# Mutating a nanobody against sulfur carrier protein TusA

The target was the sulfur carrier protein TusA.

Target sequence: MTDFTPDAILDATGLNCPEPVMMLHQHVRNLAAGGLLKVIATDPSTRRDIPKFCNFLGHELLQQQEDAGTFLYWIRKKAD

Starting nanobody, numbered sequentially rather than by an antibody scheme: QVQLQESGGGLVQAGGSLRLSCTTSGFSISGYSLSWFRQAPGEEREFVGAINARGGYEDYADSVKGRFTISRDNAKNTFYLQMNSLKTEDTAVYYCAAMEDLYIYYRGAEIYKYWGQGTQVTVSS

Here is the predicted structure of the unmutated complex.
């Protein structure tokens, strides 16, 4: 996969449901349309919750990755 | 009254090292993410690197990765940028910027409200 250069990085490590998705709602608003957010999480529930967040709101989940208990998500904010 | 002041800039030979400081007042740095930016004459302000408020994640521009390190000293209310293996391309005015957020930082300069005045770094060949 080609690396995506993010416009913002959200550190959600150590946070558990529902906090990572709450943080997403809050912080995606600060991105320009088409902006790229990298999310770093440790709660396994984010593997379901973040794709659902993206799908429900129309954002694009570009990549999802996990390594040794860390979960990474690259989200592109929908165009207006 | 959030205030930031950069220091430690100067003239340095290529291959050399320099450490910049960003001293803060009016707030505890434990609640703030900090980013370093730089601007060469005639260029737009460029992201250099960031450290989040929690201290668990650091991010660097590709052009400085492996050479520059951001750190913090909460007792001194100070952030640092350690610059090693300096190149003439690193010549710029360096700025620190902060935002009150525990979890996120941005690579875009436009989101940051609090900025220092800048410190000049000049790298000679």

All structures and binding outcomes described here were computed, and none was measured.

## Step 1: Tyr103Arg

The Tyr103Arg variant, mutated in CDR3, showed essentially no change in predicted affinity. The starting nanobody could not be placed reliably on TusA, so there were no earlier contacts for comparison. In the variant, Arg103 paired its backbone with that of target Asp11, hydrogen-bonded to the main chain of Asp11 and Thr13, and lay against Asp11, Leu15 and Met23. These contacts brought no clear advantage, and the starting sequence remained the working design.

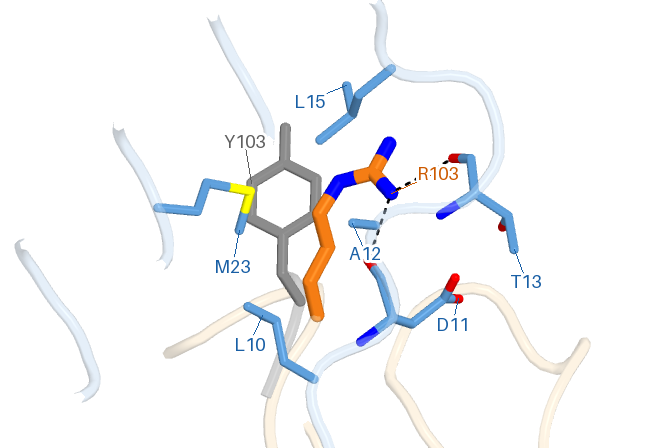
Tyr103Arg, with the old side chain in gray, the new one in orange, and target residues including Asp11, Thr13, Leu15 and Met23 in blue. These views use one predicted model apiece and draw its polar contacts as dashes; the text goes by what most predictions agree on, which may be fewer bonds.

## Step 2: Tyr57Phe

Under Tyr57Phe, in CDR2, predicted binding was about the same. The mutation removed a hydroxyl group while retaining the aromatic ring. Neither version gave a dependable model of the complex, so the ring could not be assigned a partner on the target. Tyr57 was retained.

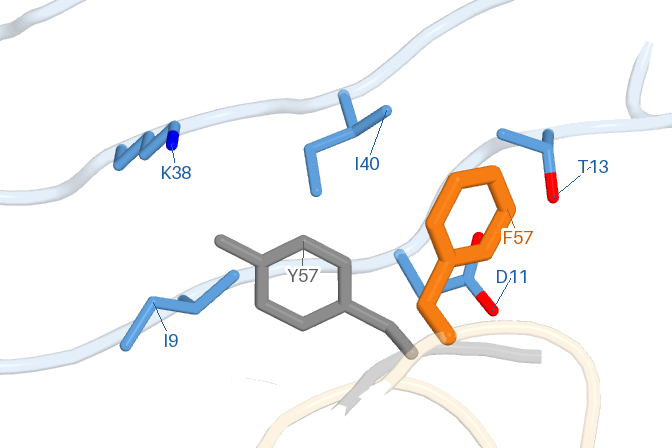
Tyr57Phe, shown with target Ile9, Asp11, Thr13, Lys38 and Ile40.

## Step 3: Tyr105Gly and Tyr106Asn

When the binder took on Tyr105Gly and Tyr106Asn, its modelled engagement with TusA was impaired. Two adjacent CDR3 rings gave way to a flexible glycine and a small polar amide. This may have cost nonpolar surface or loosened the loop, but with the binding geometry uncertain before and after, no contact could explain the result. Both mutations were discarded.

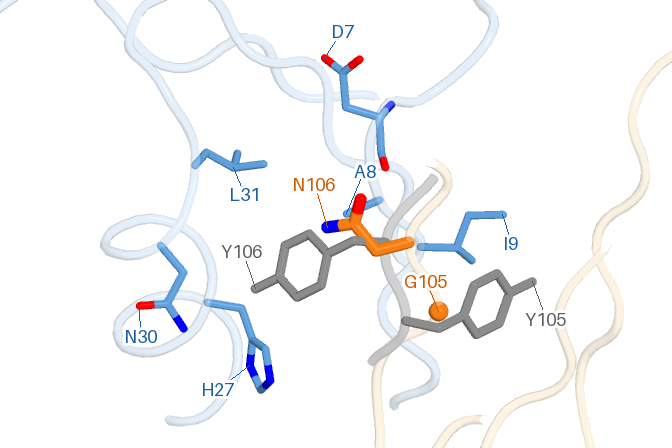
Tyr105Gly and Tyr106Asn, with target Asp7 to Ile9, His27, Asn30 and Leu31.

## Step 4: Ile104Trp and Ile111Asn

The variant carrying Ile104Trp and Ile111Asn was predicted to bind about as strongly as the working design. One CDR3 isoleucine became much bulkier and the other became polar. The nanobody still had no well-defined position on TusA, so the result said little about either site. Neither mutation was kept.

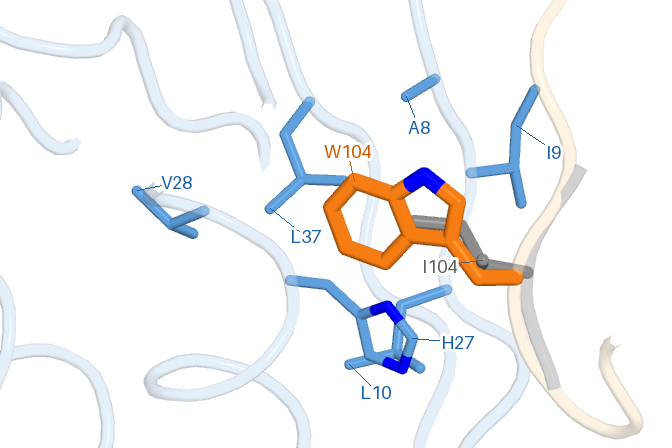
Ile104Trp among target residues including Ala8, Leu10, His27 and Leu37.

## Step 5: Ile111Tyr

Ile111Tyr, in CDR3, produced a gain in predicted affinity. The previously uncertain complex now had a defined arrangement, in which Tyr111 rested against target Leu31 and hydrogen-bonded to the backbone of Ala32, both in the loop following a helix.

Tyrosine combines a broad nonpolar ring with a polar tip, which probably suited a site offering a leucine beside accessible backbone. This variant became the working design.

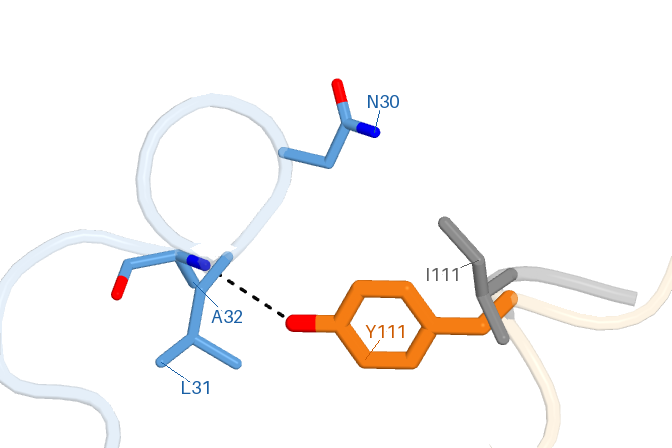
Ile111Tyr beside target Asn30, Leu31 and Ala32.

## Step 6: Tyr105Ile

With Tyr105Ile, computed binding to the target was better. In CDR3, Tyr105 had leaned on Ile9 of a target strand and shared a main-chain hydrogen bond with it. Ile105 kept the bond but not the packing, while Asp59 in the binder's CDR2 came into contact with Ile9.

Beta-branched residues favor an extended backbone, so isoleucine may have supported pairing with the strand. Its smaller size may also have let CDR2 approach. The mutation was carried forward.

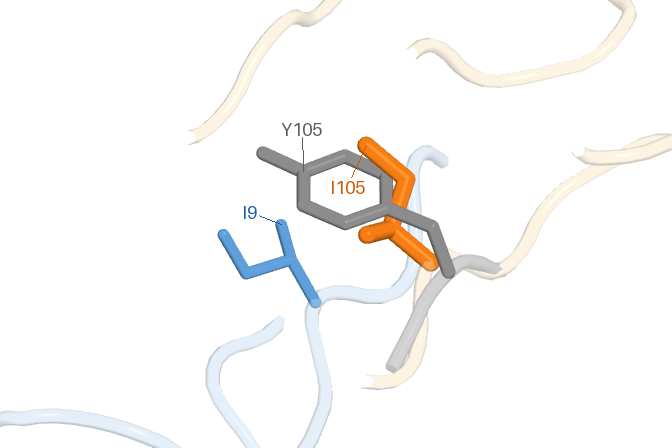
Tyr105Ile next to target Ile9.

## Step 7: Ile104Phe

Once the binder carried Ile104Phe, its engagement was predicted to be severely impaired. Ile104 had sat against Ala8 and Leu10 of the target strand and His27 of the helix. Phe104 still touched Leu10 and His27 but exchanged Ala8 for Leu37. Nearby, binder Tyr103 gained contact with target Leu10, and binder Asp101 lost its packing against His27.

Both side chains are hydrophobic, so shape was the likelier problem: the rigid ring may have fitted poorly between strand and helix and displaced its neighbors. Ile104 stayed.

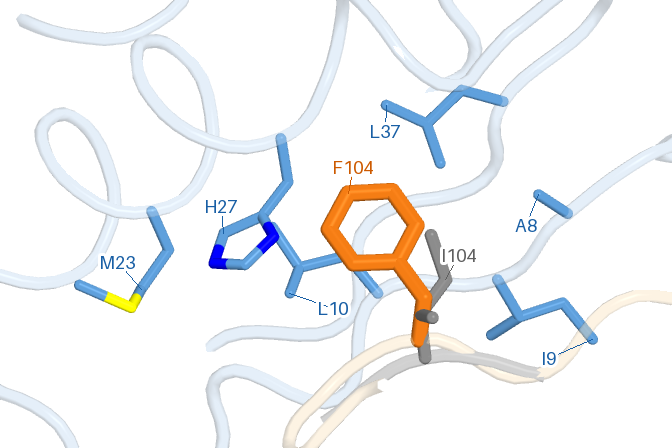
Ile104Phe, with target residues including Ala8, Leu10, His27 and Leu37.

## Step 8: Gly56Thr and Tyr103Arg

The variant combining Gly56Thr and Tyr103Arg was expected to bind more strongly. In CDR2, Gly56 had only grazed target Asp11, whereas Thr56 hydrogen-bonded to it. Arg103 preserved the tyrosine's backbone pairing with Asp11 and its packing against target Leu15 and Met23, though not His27. It added a salt bridge and packing with Asp11, plus hydrogen bonds to the backbone of Asp11 and Thr13. Elsewhere, binder Arg54 traded its bonds to those two residues' backbone for one to the Thr13 side chain, and binder Ile105 settled against target Ile9.

Surrounding the acidic Asp11 with donors and positive charge plausibly explained the gain. Tyr103Arg alone had been neutral in step 1, but in a different background, so the credit could not be divided. Both mutations joined the working design.

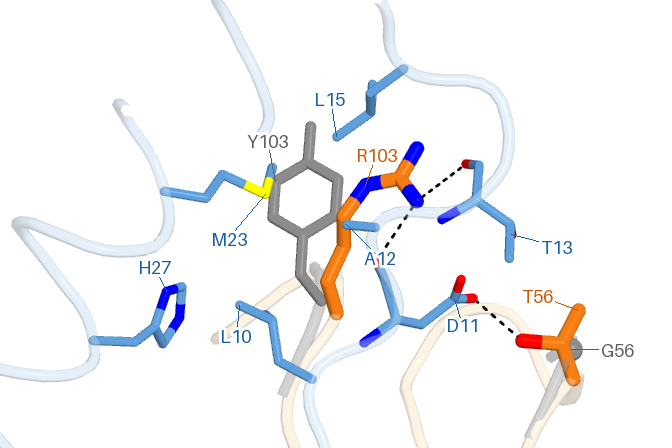
Gly56Thr and Tyr103Arg, with target residues including Asp11, Thr13, Leu15, Met23 and His27.

## Step 9: Asp101Asn and Tyr106Ser

Together, Asp101Asn and Tyr106Ser caused a large loss in predicted affinity. Asp101 had hydrogen-bonded to target His27 and packed against it, but the neutral Asn101 hardly reached it. Ser106 kept the tyrosine's contact with target Ala8 and added a bond to the backbone of Asp7.

Farther along CDR3, Arg107 lost its bond to the backbone of target Pro6, and Tyr111 let go of target Leu31 and Ala32. This suggested a wider shift of the loop, which either mutation could have caused. The pair was rejected.

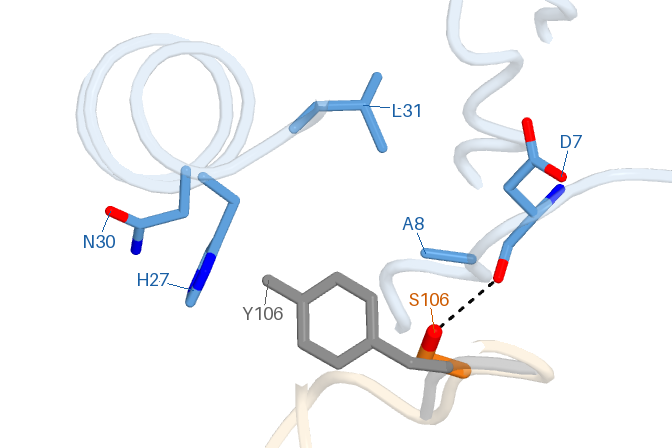
Tyr106Ser, shown with target Asp7, Ala8, His27, Asn30 and Leu31.

## Step 10: Arg103Tyr and Ile105Tyr

Under Arg103Tyr and Ile105Tyr, modelled binding was far worse. Both restored tyrosines maintained backbone pairing with the target strand, but position 103 gave up its salt bridge to Asp11 and its additional bonds to the backbone of Asp11 and Thr13. Binder Asp59 also left target Ile9, mirroring step 6.

New contacts from binder Arg54 to the target's Thr13 backbone, and from binder Tyr106 to target Leu31, evidently did not compensate. The cost of each reversal could not be separated, and the working design kept Arg103 and Ile105.

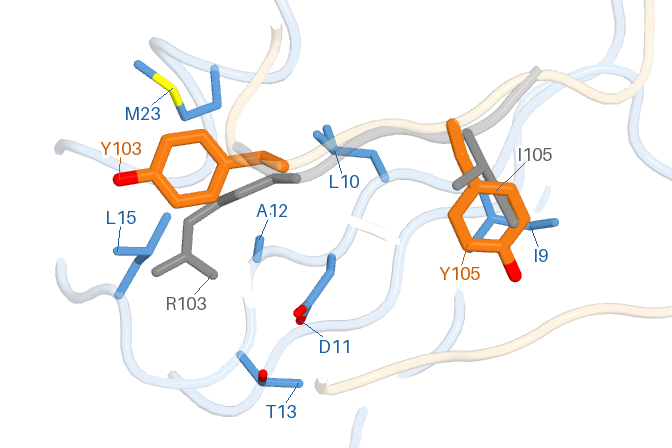
Arg103Tyr and Ile105Tyr, with target Ile9 to Thr13, Leu15 and Met23.

## Step 11: Arg103Lys

When the binder took on Arg103Lys, its predicted engagement fell sharply. Lys103 retained only the backbone pairing with target Asp11 and contact with Met23. The salt bridge, the extra bonds to the target backbone and the packing against Asp11 and Leu15 disappeared. In CDR2, Arg54 lost its bond to target Thr13, and Tyr57 shifted from target Asp11 to Ile9.

Because lysine is also positive, charge alone appeared insufficient. Arginine's flat guanidinium group can donate hydrogen bonds across a wider span, which probably let it reach carboxylate and backbone together. Arg103 was retained.

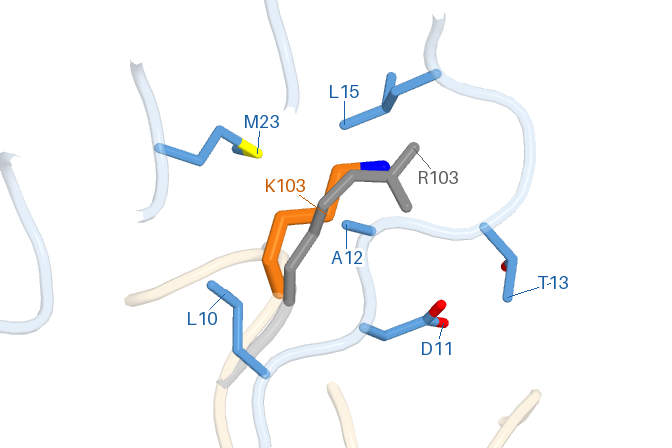
Arg103Lys near target residues including Asp11, Thr13, Leu15 and Met23.

## Step 12: Asp59Ile and Tyr111Ile

The variant with Asp59Ile and Tyr111Ile was predicted to bind much less strongly. Ile59 touched target Ala8 as well as Ile9, while Ile111 met target Asn30 in place of Leu31 and Ala32. Binder Tyr106 gained hydrogen bonds to target His27 and Asn30, but other CDR3 contacts were lost: the Asp101 bond to His27, Ile104 packing against Ala8, and the Arg107 bond to the Pro6 backbone.

Step 5 made the removal of Tyr111 a plausible cause, although Asp59Ile was not tested alone. Neither mutation was adopted.

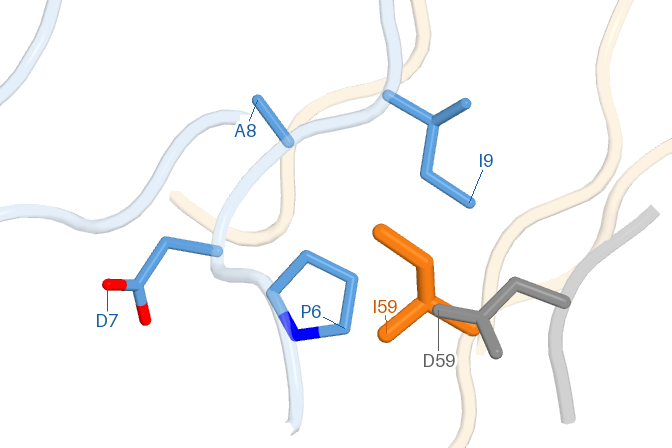
Asp59Ile beside target Pro6, Asp7, Ala8 and Ile9.

## Step 13: Arg54Lys

Arg54Lys, in CDR2, brought a loss in computed affinity. Arg54 had formed a salt bridge with target Asp11 and a hydrogen bond with Thr13, whereas Lys54 made no lasting contact with TusA. Binder Tyr57 again moved from target Asp11 to Ile9, and binder Arg107 lost its bond to the Pro6 backbone.

As at position 103, lysine seemed to lack the reach or bonding geometry of arginine, though the penalty was smaller here. The working design was unchanged.

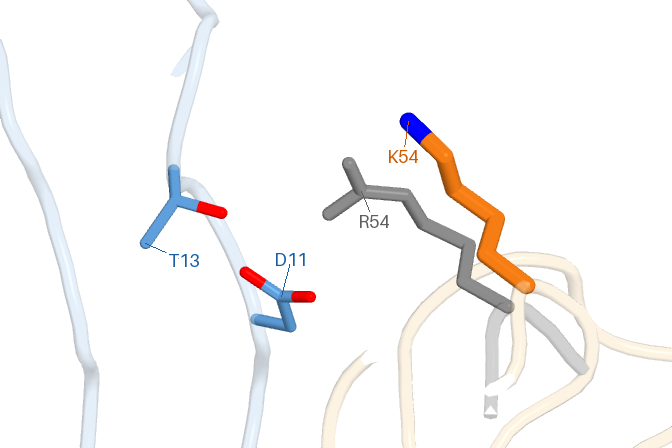
Arg54Lys with target Asp11 and Thr13.

## Step 14: Tyr57Val

With Tyr57Val, predicted binding to TusA was better. Tyr57 had lain against target Asp11 and Ile40, while Val57 contacted Asp11 and Ile9. Binder Asn52 lost a hydrogen bond to Asp11 in the process.

Side chains two positions apart on a strand point the same way, and the compact valine may have fitted the face formed by Ile9 and Asp11 more comfortably than a ring did. The mutation entered the working design.

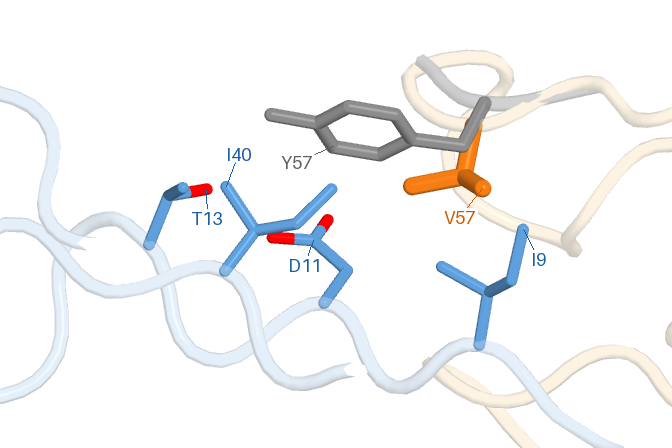
Tyr57Val, shown with target Ile9, Asp11, Thr13 and Ile40.

## Step 15: Arg107Tyr

Once the binder carried Arg107Tyr, its modelled engagement was essentially preserved. Both residues paired their backbone with target Asp7. Arginine had also touched target Thr5 and bonded to the Pro6 backbone, whereas tyrosine lay along Pro6, Asp7, Ala8 and Ile9. Binder Asp59 lost its contact with Ile9.

The new packing apparently offset what was given up. With no clear benefit from the exchange, Arg107 stayed.

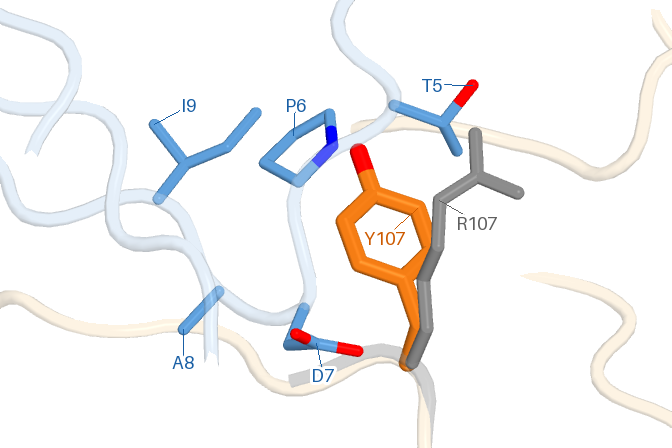
Arg107Tyr alongside target Thr5 to Ile9.

## Step 16: Gly108Ala

The Gly108Ala variant was expected to bind about as strongly as the working design. Gly108, in CDR3, had merely brushed target Asp7, and Ala108 had no consistent partner. The position seemed peripheral enough to accept a methyl group without profiting from it. The mutation was not kept.

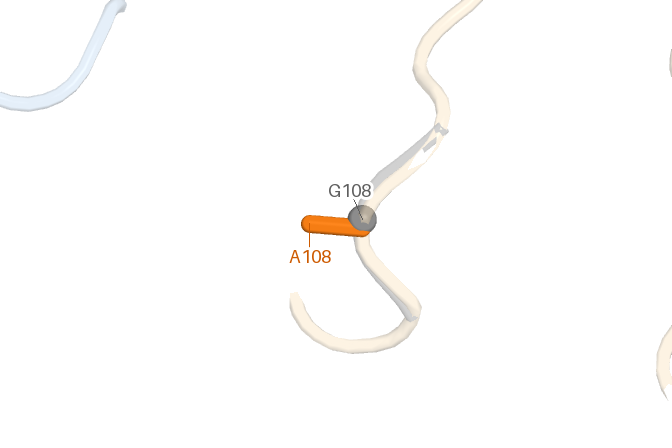
Gly108Ala, with no target residue near enough to be drawn.

## Step 17: Val57Phe and Asp101Leu

Val57Phe combined with Asp101Leu gave a loss in predicted affinity. Phe57 touched target Asp11, Thr13 and Ile40 but lacked valine's contact with Ile9. Leu101, whose side chain cannot form hydrogen bonds, lost aspartate's hold on target His27 and found no stable replacement.

Either the return of a ring at position 57 or the loss of the polar contact at 101 could have been responsible. Both mutations were discarded.

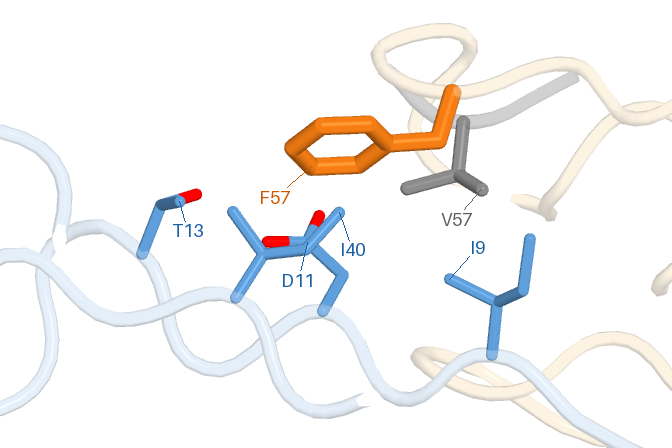
Val57Phe with target Ile9, Asp11, Thr13 and Ile40.

## The resulting design

The best design overall was that of step 14, carrying Gly56Thr, Tyr57Val, Tyr103Arg, Tyr105Ile and Ile111Tyr. Its predicted binding was far better than that of the starting nanobody, and its interface was modelled with confidence.

Final sequence: QVQLQESGGGLVQAGGSLRLSCTTSGFSISGYSLSWFRQAPGEEREFVGAINARGTVEDYADSVKGRFTISRDNAKNTFYLQMNSLKTEDTAVYYCAAMEDLRIIYRGAEYYKYWGQGTQVTVSS

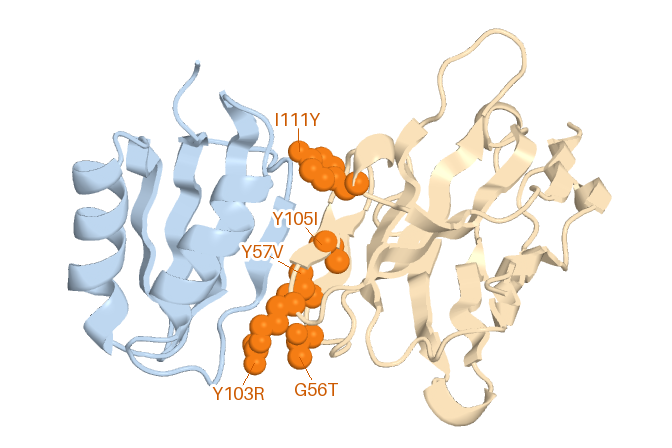
The whole final complex, with TusA in pale blue, the nanobody in pale orange, and side chains that differ from the start as orange spheres.

## What TusA wanted from a binder

The predictions favored a CDR3 running along the target strand and the loop before it, with binder positions 103, 105 and 107 pairing backbone to backbone with Asp11, Ile9 and Asp7. Target Asp11 was the polar center of the interface, best served by arginines at binder positions 54 and 103, accompanied by a hydrogen bond from Thr56.

Compact, branched hydrophobic side chains were favored along the strand: binder Val57 and Ile105 against target Ile9, which Asp59 also touched, and binder Ile104 against Ala8, Leu10 and His27. Tyrosine at 111 suited the target loop at Leu31 and Ala32. The preferred designs also kept Asp101 on target His27 and Tyr106 on Ala8, although these were only mutated in pairs. Position 107 tolerated tyrosine, and 108 tolerated alanine.

The predictions argued against lysine at 54 or 103, phenylalanine at 104, and tyrosine at 57 or 105. At this site, matching charge or hydrophobicity appeared to be insufficient without a suitable side-chain shape.